Mutating a minibinder against an acyl-CoA hydrolase

The target is an acyl-CoA hydrolase from Weeksellaceae.

Target sequence: MNHVSFNHPIPEGGIVVLEAKVSRAFSTSMEIYVDVWLDDPIANKKIHTNEGIYTFVAVDEYNKPVPIPQMEPETDLEKERYAAAFRRRELSLILSGRMKPKDSVELKKLFQD

Starting binder sequence: DDTVTIIIFINELPDRVDVTVYINRPLTAEDLEAFIDLALYLAVKYSLERGIKTVKETIYVIN

Predicted starting complex, target first:
Amino acid sequence: MNHVSFNHPIPEGGIVVLEAKVSRAFSTSMEIYVDVWLDDPIANKKIHTNEGIYTFVAVDEYNKPVPIPQMEPETDLEKERYAAAFRRRELSLILSGRMKPKDSVELKKLFQD
Amino acid sequence: DDTVTIIIFINELPDRVDVTVYINRPLTAEDLEAFIDLALYLAVKYSLERGIKTVKETIYVIN
């Protein structure tokens, strides 16, 4: 963990709040569901700005991908996001040319029993 | 004179990692977004190493 201090005091400003939940950890990447708020205590305004889906790749000090710990979904919402993350990853692999559609588990489910 | 101070606190709870960040002056939108992405990545990686699935990151941006 890195921290940085440039020796100076706090002026007034806005507040950005992010809540992130891991949808699914893959071999060296993770998909994260993020919800974002902006709060301006001086203007006394709270703005729910957006939510989004983010993918991060875990890397070492040489910027090489490394394995990350796996996680298991527990709640119904976590299980739902877990399955959706897999579908998004397969689509991404197909679009990048790293997987052929015939090798997709999700596409096979749509066309075969 | 043109110094930016960034202070980061991490508090690990049983089901959530809370990260609090103080930035003592505004950054460009590009720099703020890059910092937010990096801080979020590190916090989530930290949480996964401990079996924790949720991160709450609060950033106080001062102008």

All structures and binding outcomes here are computed predictions, and none has been measured in an experiment.

1. What happens to binding if we go with E57P in the binder's third strand? It is predicted to get weaker. E57 forms a backbone hydrogen bond with the target's L18, as part of a strand-to-strand pairing, whereas the proline variant cannot be placed on the target with confidence. Proline has no backbone NH and fits poorly into strands, so it probably disrupts the pairing. The starting design remains the baseline.

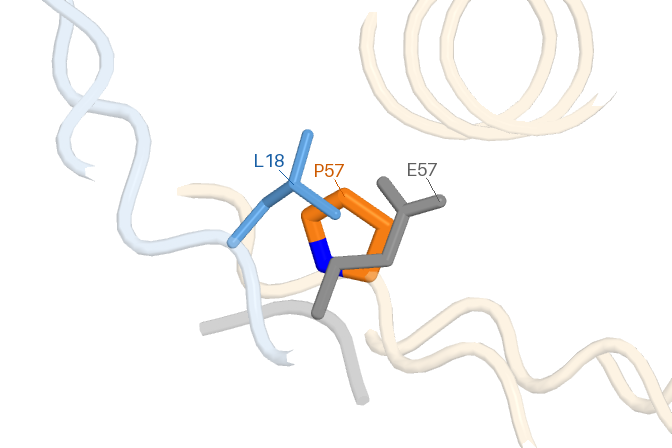
E57P beside the target's L18, with the old side chain in gray, the new one in orange and target residues in blue. Dashes in these pictures mark polar contacts in a single prediction; the discussion ignores those that don't recur across predictions.

2. Should L40A, in the binder's first helix, be considered a downgrade from the baseline? No, it is predicted to be a large upgrade. L40 rests against the target's V34 and F56, while alanine meets Y54 in a shifted pose. The binder's Y41 gives up its contacts with target residues F56, A58 and V59, but its L27 gains a backbone hydrogen bond to I10 and packs against I10 and V16. The smaller side chain may let the helix settle in a better position. L40A enters the baseline.

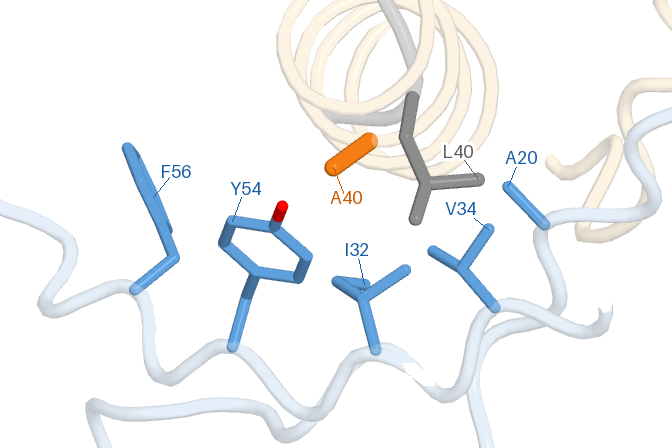
L40A with target residues A20, I32, V34, Y54 and F56.

3. Is the pair E57M and V61T, both in the third strand, favourable or unfavourable for binding? Neither; it looks neutral in the prediction. Methionine keeps the backbone bond and packing with the target's L18. Threonine loses V61's hold on the target stretch from P11 to G14, and the binder's L27 loses its bond to I10. The contacts do not explain why these losses cost so little. Neither mutation is kept.

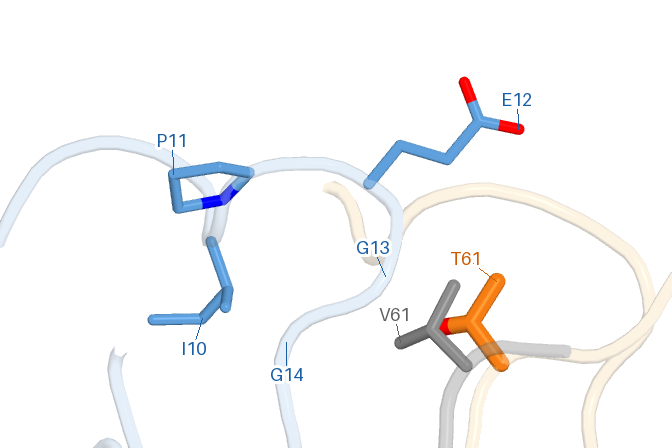
V61T with target residues I10 to G14.

4. What does E57Q alone do to binding? Nothing really; predicted binding is roughly unchanged. Glutamine, like glutamate, bonds through its backbone to the target's L18 and packs against it, although the binder's A43 loses touch with the target's I32. The negative charge at 57 appears dispensable. The baseline stays as it is.

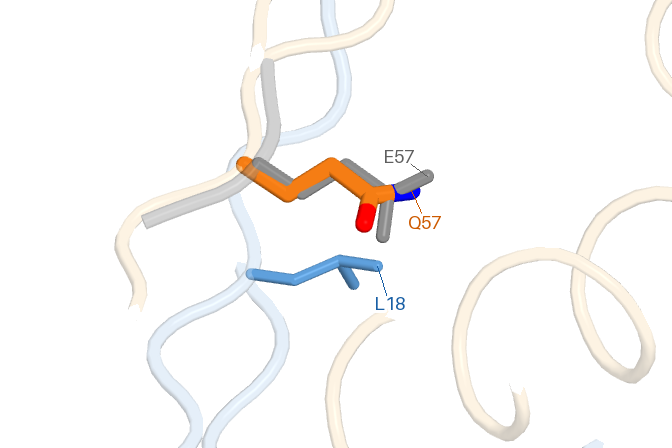
E57Q beside the target's L18.

5. Does combining F35L in the helix with T54Y in the third strand amount to a downgrade? No, it is essentially a lateral move in the prediction. Either side chain at 35 only grazes the target's L18. Tyrosine at 54 keeps threonine's packing on the target's E19 and K21 and adds a hydrogen bond to E19. Such a bond may gain little if water can serve those groups equally well. Both mutations are dropped.

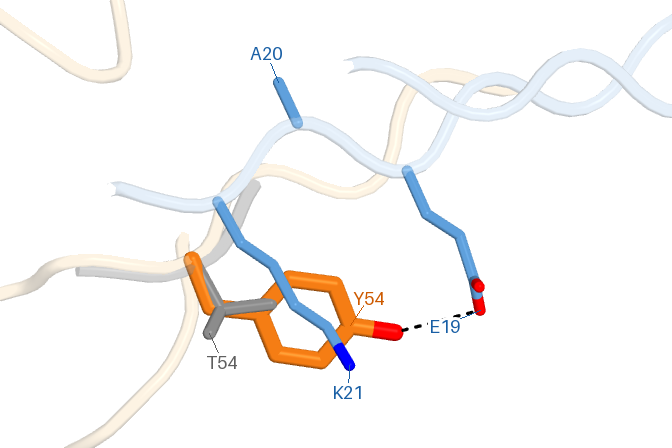
T54Y with target residues E19, A20 and K21.

6. Is S47Y in the helix, together with E57Q, favourable or unfavourable? Favourable, and by a large predicted margin. Serine hardly reaches the target's V22, M30 and M71. Tyrosine packs against V22, A25, P69 and M71 and hydrogen-bonds to the backbone of P69 and Q70. Q57 retains the backbone bond to the target's L18. Since E57Q alone is neutral in step 4, tyrosine is the likely source of the gain: its ring covers a nonpolar patch while its hydroxyl reaches the neighbouring loop. Both mutations join the baseline.

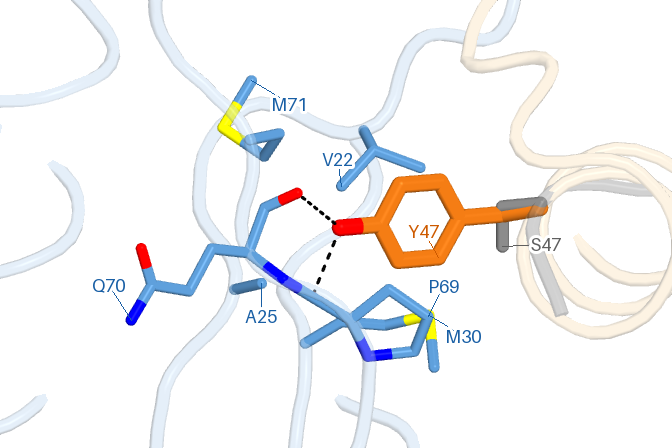
S47Y with target residues V22, A25, M30, P69, Q70 and M71.

7. How does binding respond to L48M in the helix plus Q57H in the strand? It is predicted to weaken. Methionine keeps leucine's contacts with the target's M30 and I68 and adds P69. Histidine keeps the backbone bond to the target's L18 and also packs against it. These added contacts offer no explanation for the decline, and the two mutations cannot be judged separately. The baseline keeps L48 and Q57.

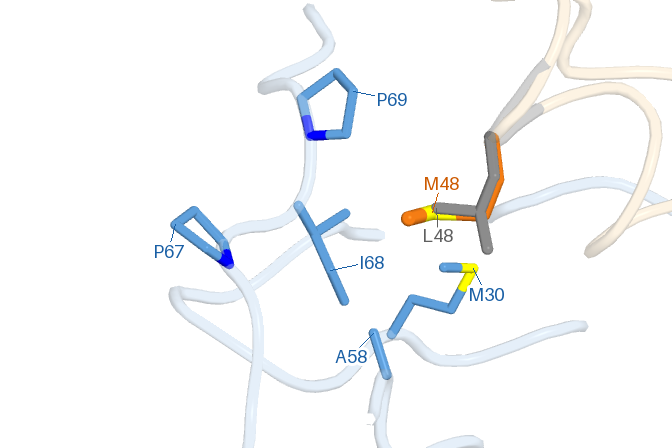
L48M with target residues M30, A58, P67, I68 and P69.

8. Is G51K, in the loop after the helix, a downgrade from the baseline? Yes, it is predicted to be one. Glycine makes no lasting contact, while lysine reaches the target's P69. The pose shifts, however: the binder's D15 gains a salt bridge to the target's K21 but approaches the like-charged E78, and the binder's L27, T28 and A43 lose interactions with I10, P9 and I32, respectively. Glycine may allow a turn that lysine adopts less easily. G51 stays.

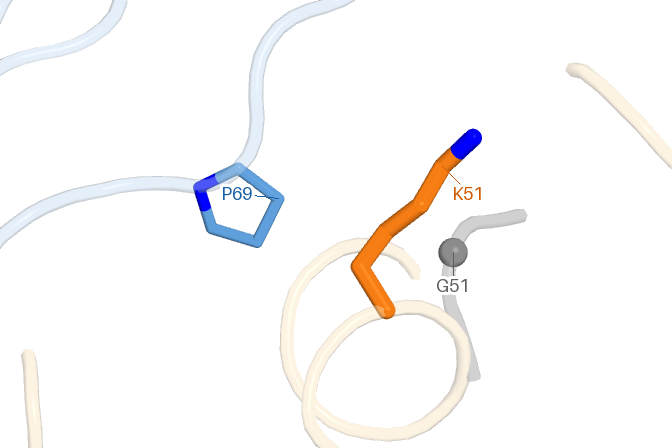
G51K beside the target's P69.

9. Is L48D favourable or unfavourable for binding? Unfavourable, according to the prediction. Leucine lies against the target's M30 and I68, whereas aspartate finds no stable partner. The pose moves again, costing the binder's L27, T28 and A29 interactions with the target's I10, P9 and F6. A short, charged side chain is probably a poor match for this hydrophobic surface. The baseline retains L48.

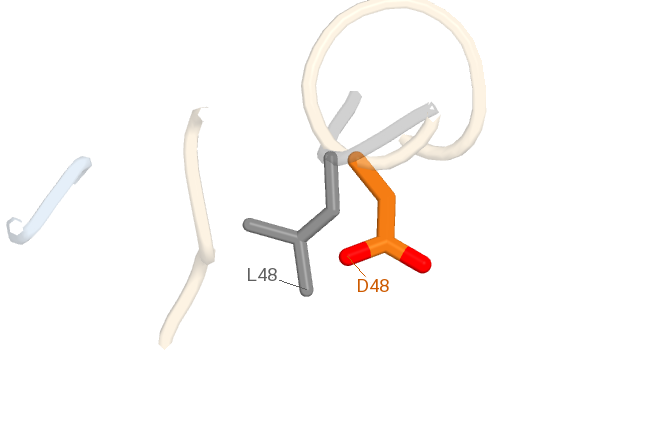
L48D, with the old binder laid onto the new pose and no target residue near enough to draw.

10. What happens if we make both I36V and Y47Q in the helix? Predicted binding gets much weaker. Valine keeps isoleucine's contacts with the target's L18, V34 and Y54 but no longer reaches V36. Glutamine touches the target's V22 and M30 and still bonds to the P69 backbone, but loses the packing on A25, P69 and M71 and the bond to Q70. Both mutations reduce nonpolar coverage, so either could contribute. Neither is carried forward.

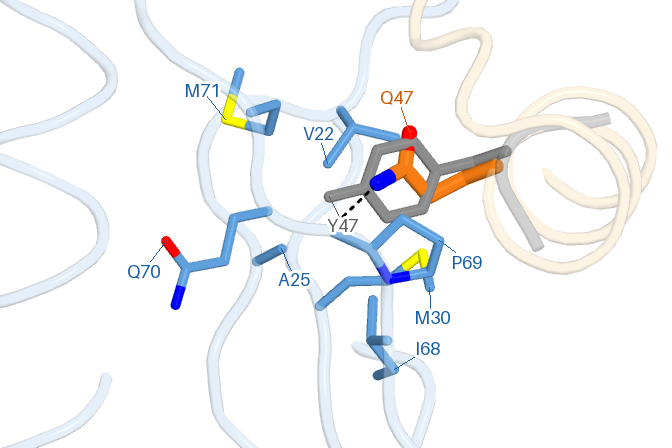
Y47Q with target residues V22, A25, M30 and I68 to M71.

11. Should L27F, just before the helix, combined with Y47E count as a downgrade? Yes, a large one in the prediction. Phenylalanine preserves leucine's interactions with the target's I10 and V16 and adds F6. Glutamate touches only the target's V22 and M30, giving up tyrosine's hydrogen bonds and its packing on A25, P69 and M71. That points toward position 47, though this pair cannot isolate the cause. The baseline is unchanged.

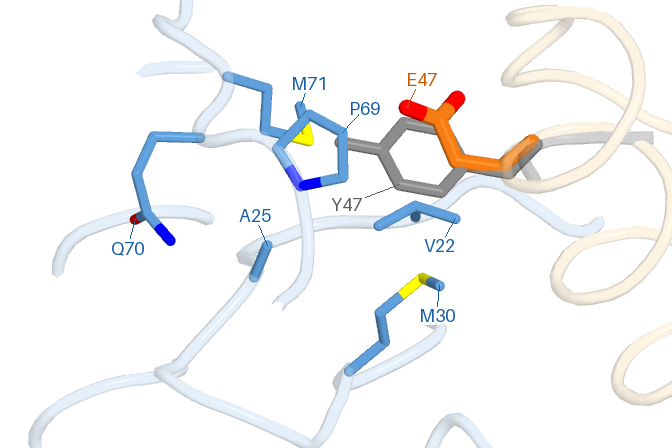
Y47E with target residues V22, A25, M30, P69, Q70 and M71.

12. Is L27V with A29R, at the start of the helix, favourable or unfavourable? It is predicted to be strongly unfavourable. Valine still touches the target's I10 but loses the backbone bond to it and the contact with V16. Arginine only brushes the target's F6, against which alanine packs. The pose shifts, and the binder's K53 loses its backbone bond to the target's V22. This end of the helix may need a close nonpolar fit, which either mutation could spoil. Both are discarded.

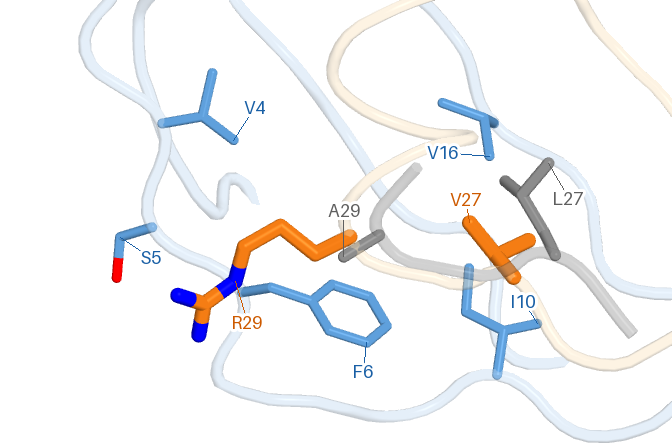
L27V and A29R with target residues V4, S5, F6, I10 and V16.

13. What becomes of binding with A43P, within the helix? It is expected to get weaker. Proline touches the target's A20 and I32 just as alanine does, while elsewhere some packing is gained and some lost, including that of the binder's I36 on the target's V34. Proline cannot donate a helical backbone hydrogen bond, so strain in the helix is a plausible cause. A43 remains.

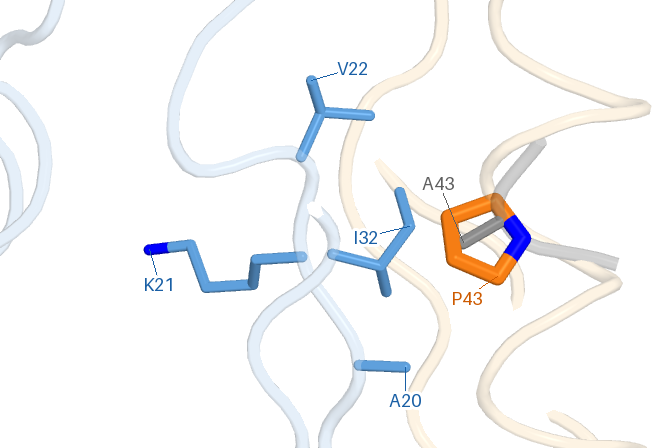
A43P with target residues A20, K21, V22 and I32.

14. Is V44Q, also in the helix, a downgrade? No, it is a predicted upgrade. Both side chains pack against the target's M30, I32 and F56. Elsewhere, the binder's E33 gains a hydrogen bond to the backbone of the target's V4, and its I59 regains contact with the target's V16, lost in step 6. The contacts at 44 itself do not explain the improvement, but glutamine generally suits a helix better than the beta-branched valine, which may help. V44Q enters the baseline.

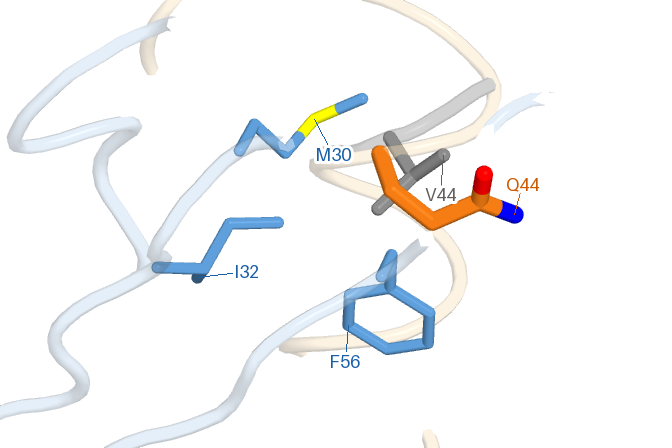
V44Q with target residues M30, I32 and F56.

15. Is Y47L on its own favourable or unfavourable? Unfavourable for predicted binding. Leucine keeps the target's V22 and M30 and picks up I68, but loses A25, P69 and M71 along with the hydrogen bond to the P69 backbone. Hydrophobicity alone seems insufficient. Taken with serine, glutamine and glutamate at this position, the result suggests that tyrosine's combination of a broad ring and a hydroxyl is what fits. Y47 stays.

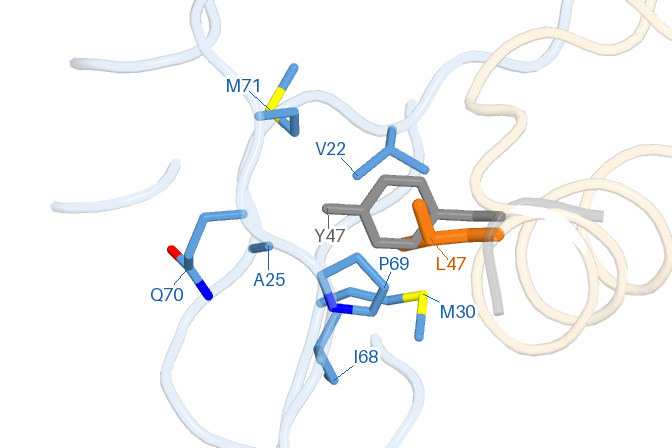
Y47L with target residues V22, A25, M30 and I68 to M71.

16. What happens to binding with T54S in the third strand? Very little; the prediction is roughly unchanged. Threonine packs on the target's E19 and K21, while serine makes only glancing contact with A20 and K21. Together with step 5, this suggests that the side chain at 54 matters little. The baseline keeps T54.

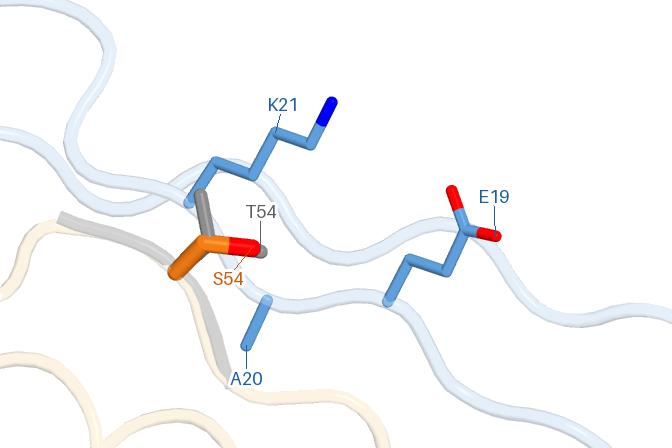
T54S with target residues E19, A20 and K21.

The best design overall is the baseline from step 14, carrying L40A, V44Q, S47Y and E57Q. It is predicted to bind far better than the starting design, with a confidently modelled interface.

Final binder sequence: DDTVTIIIFINELPDRVDVTVYINRPLTAEDLEAFIDLAAYLAQKYYLERGIKTVKQTIYVIN

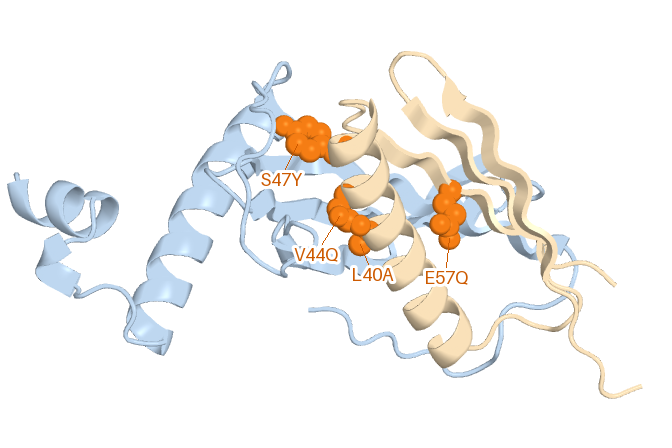
The final complex, with the target in pale blue, the binder in pale orange and side chains that differ from the start as orange spheres.

For this target, the predictions favour a binder that pairs a strand with the target's strand and lays a helix across the adjacent hydrophobic surface. Binder residues 53, 55, 57, 59 and 61 supply backbone hydrogen bonds along the target from V22 to G13. Side-chain identity looks flexible at 54, and glutamate, glutamine or methionine can serve at 57.

On the binder's helix, the predictions favour a small alanine at 40, facing the target's Y54 and F56, and glutamine over valine at 44. They favour tyrosine at 47 to span the target's V22, A25, M30, P69 and M71, and leucine at 48 against M30 and I68. The binder's nonpolar L27, A29 and I36 also look worth keeping, although they are only mutated in pairs.

The modelled outcomes argue against proline at binder positions 43 and 57, aspartate at 48, lysine in place of G51, and giving up the tyrosine at 47.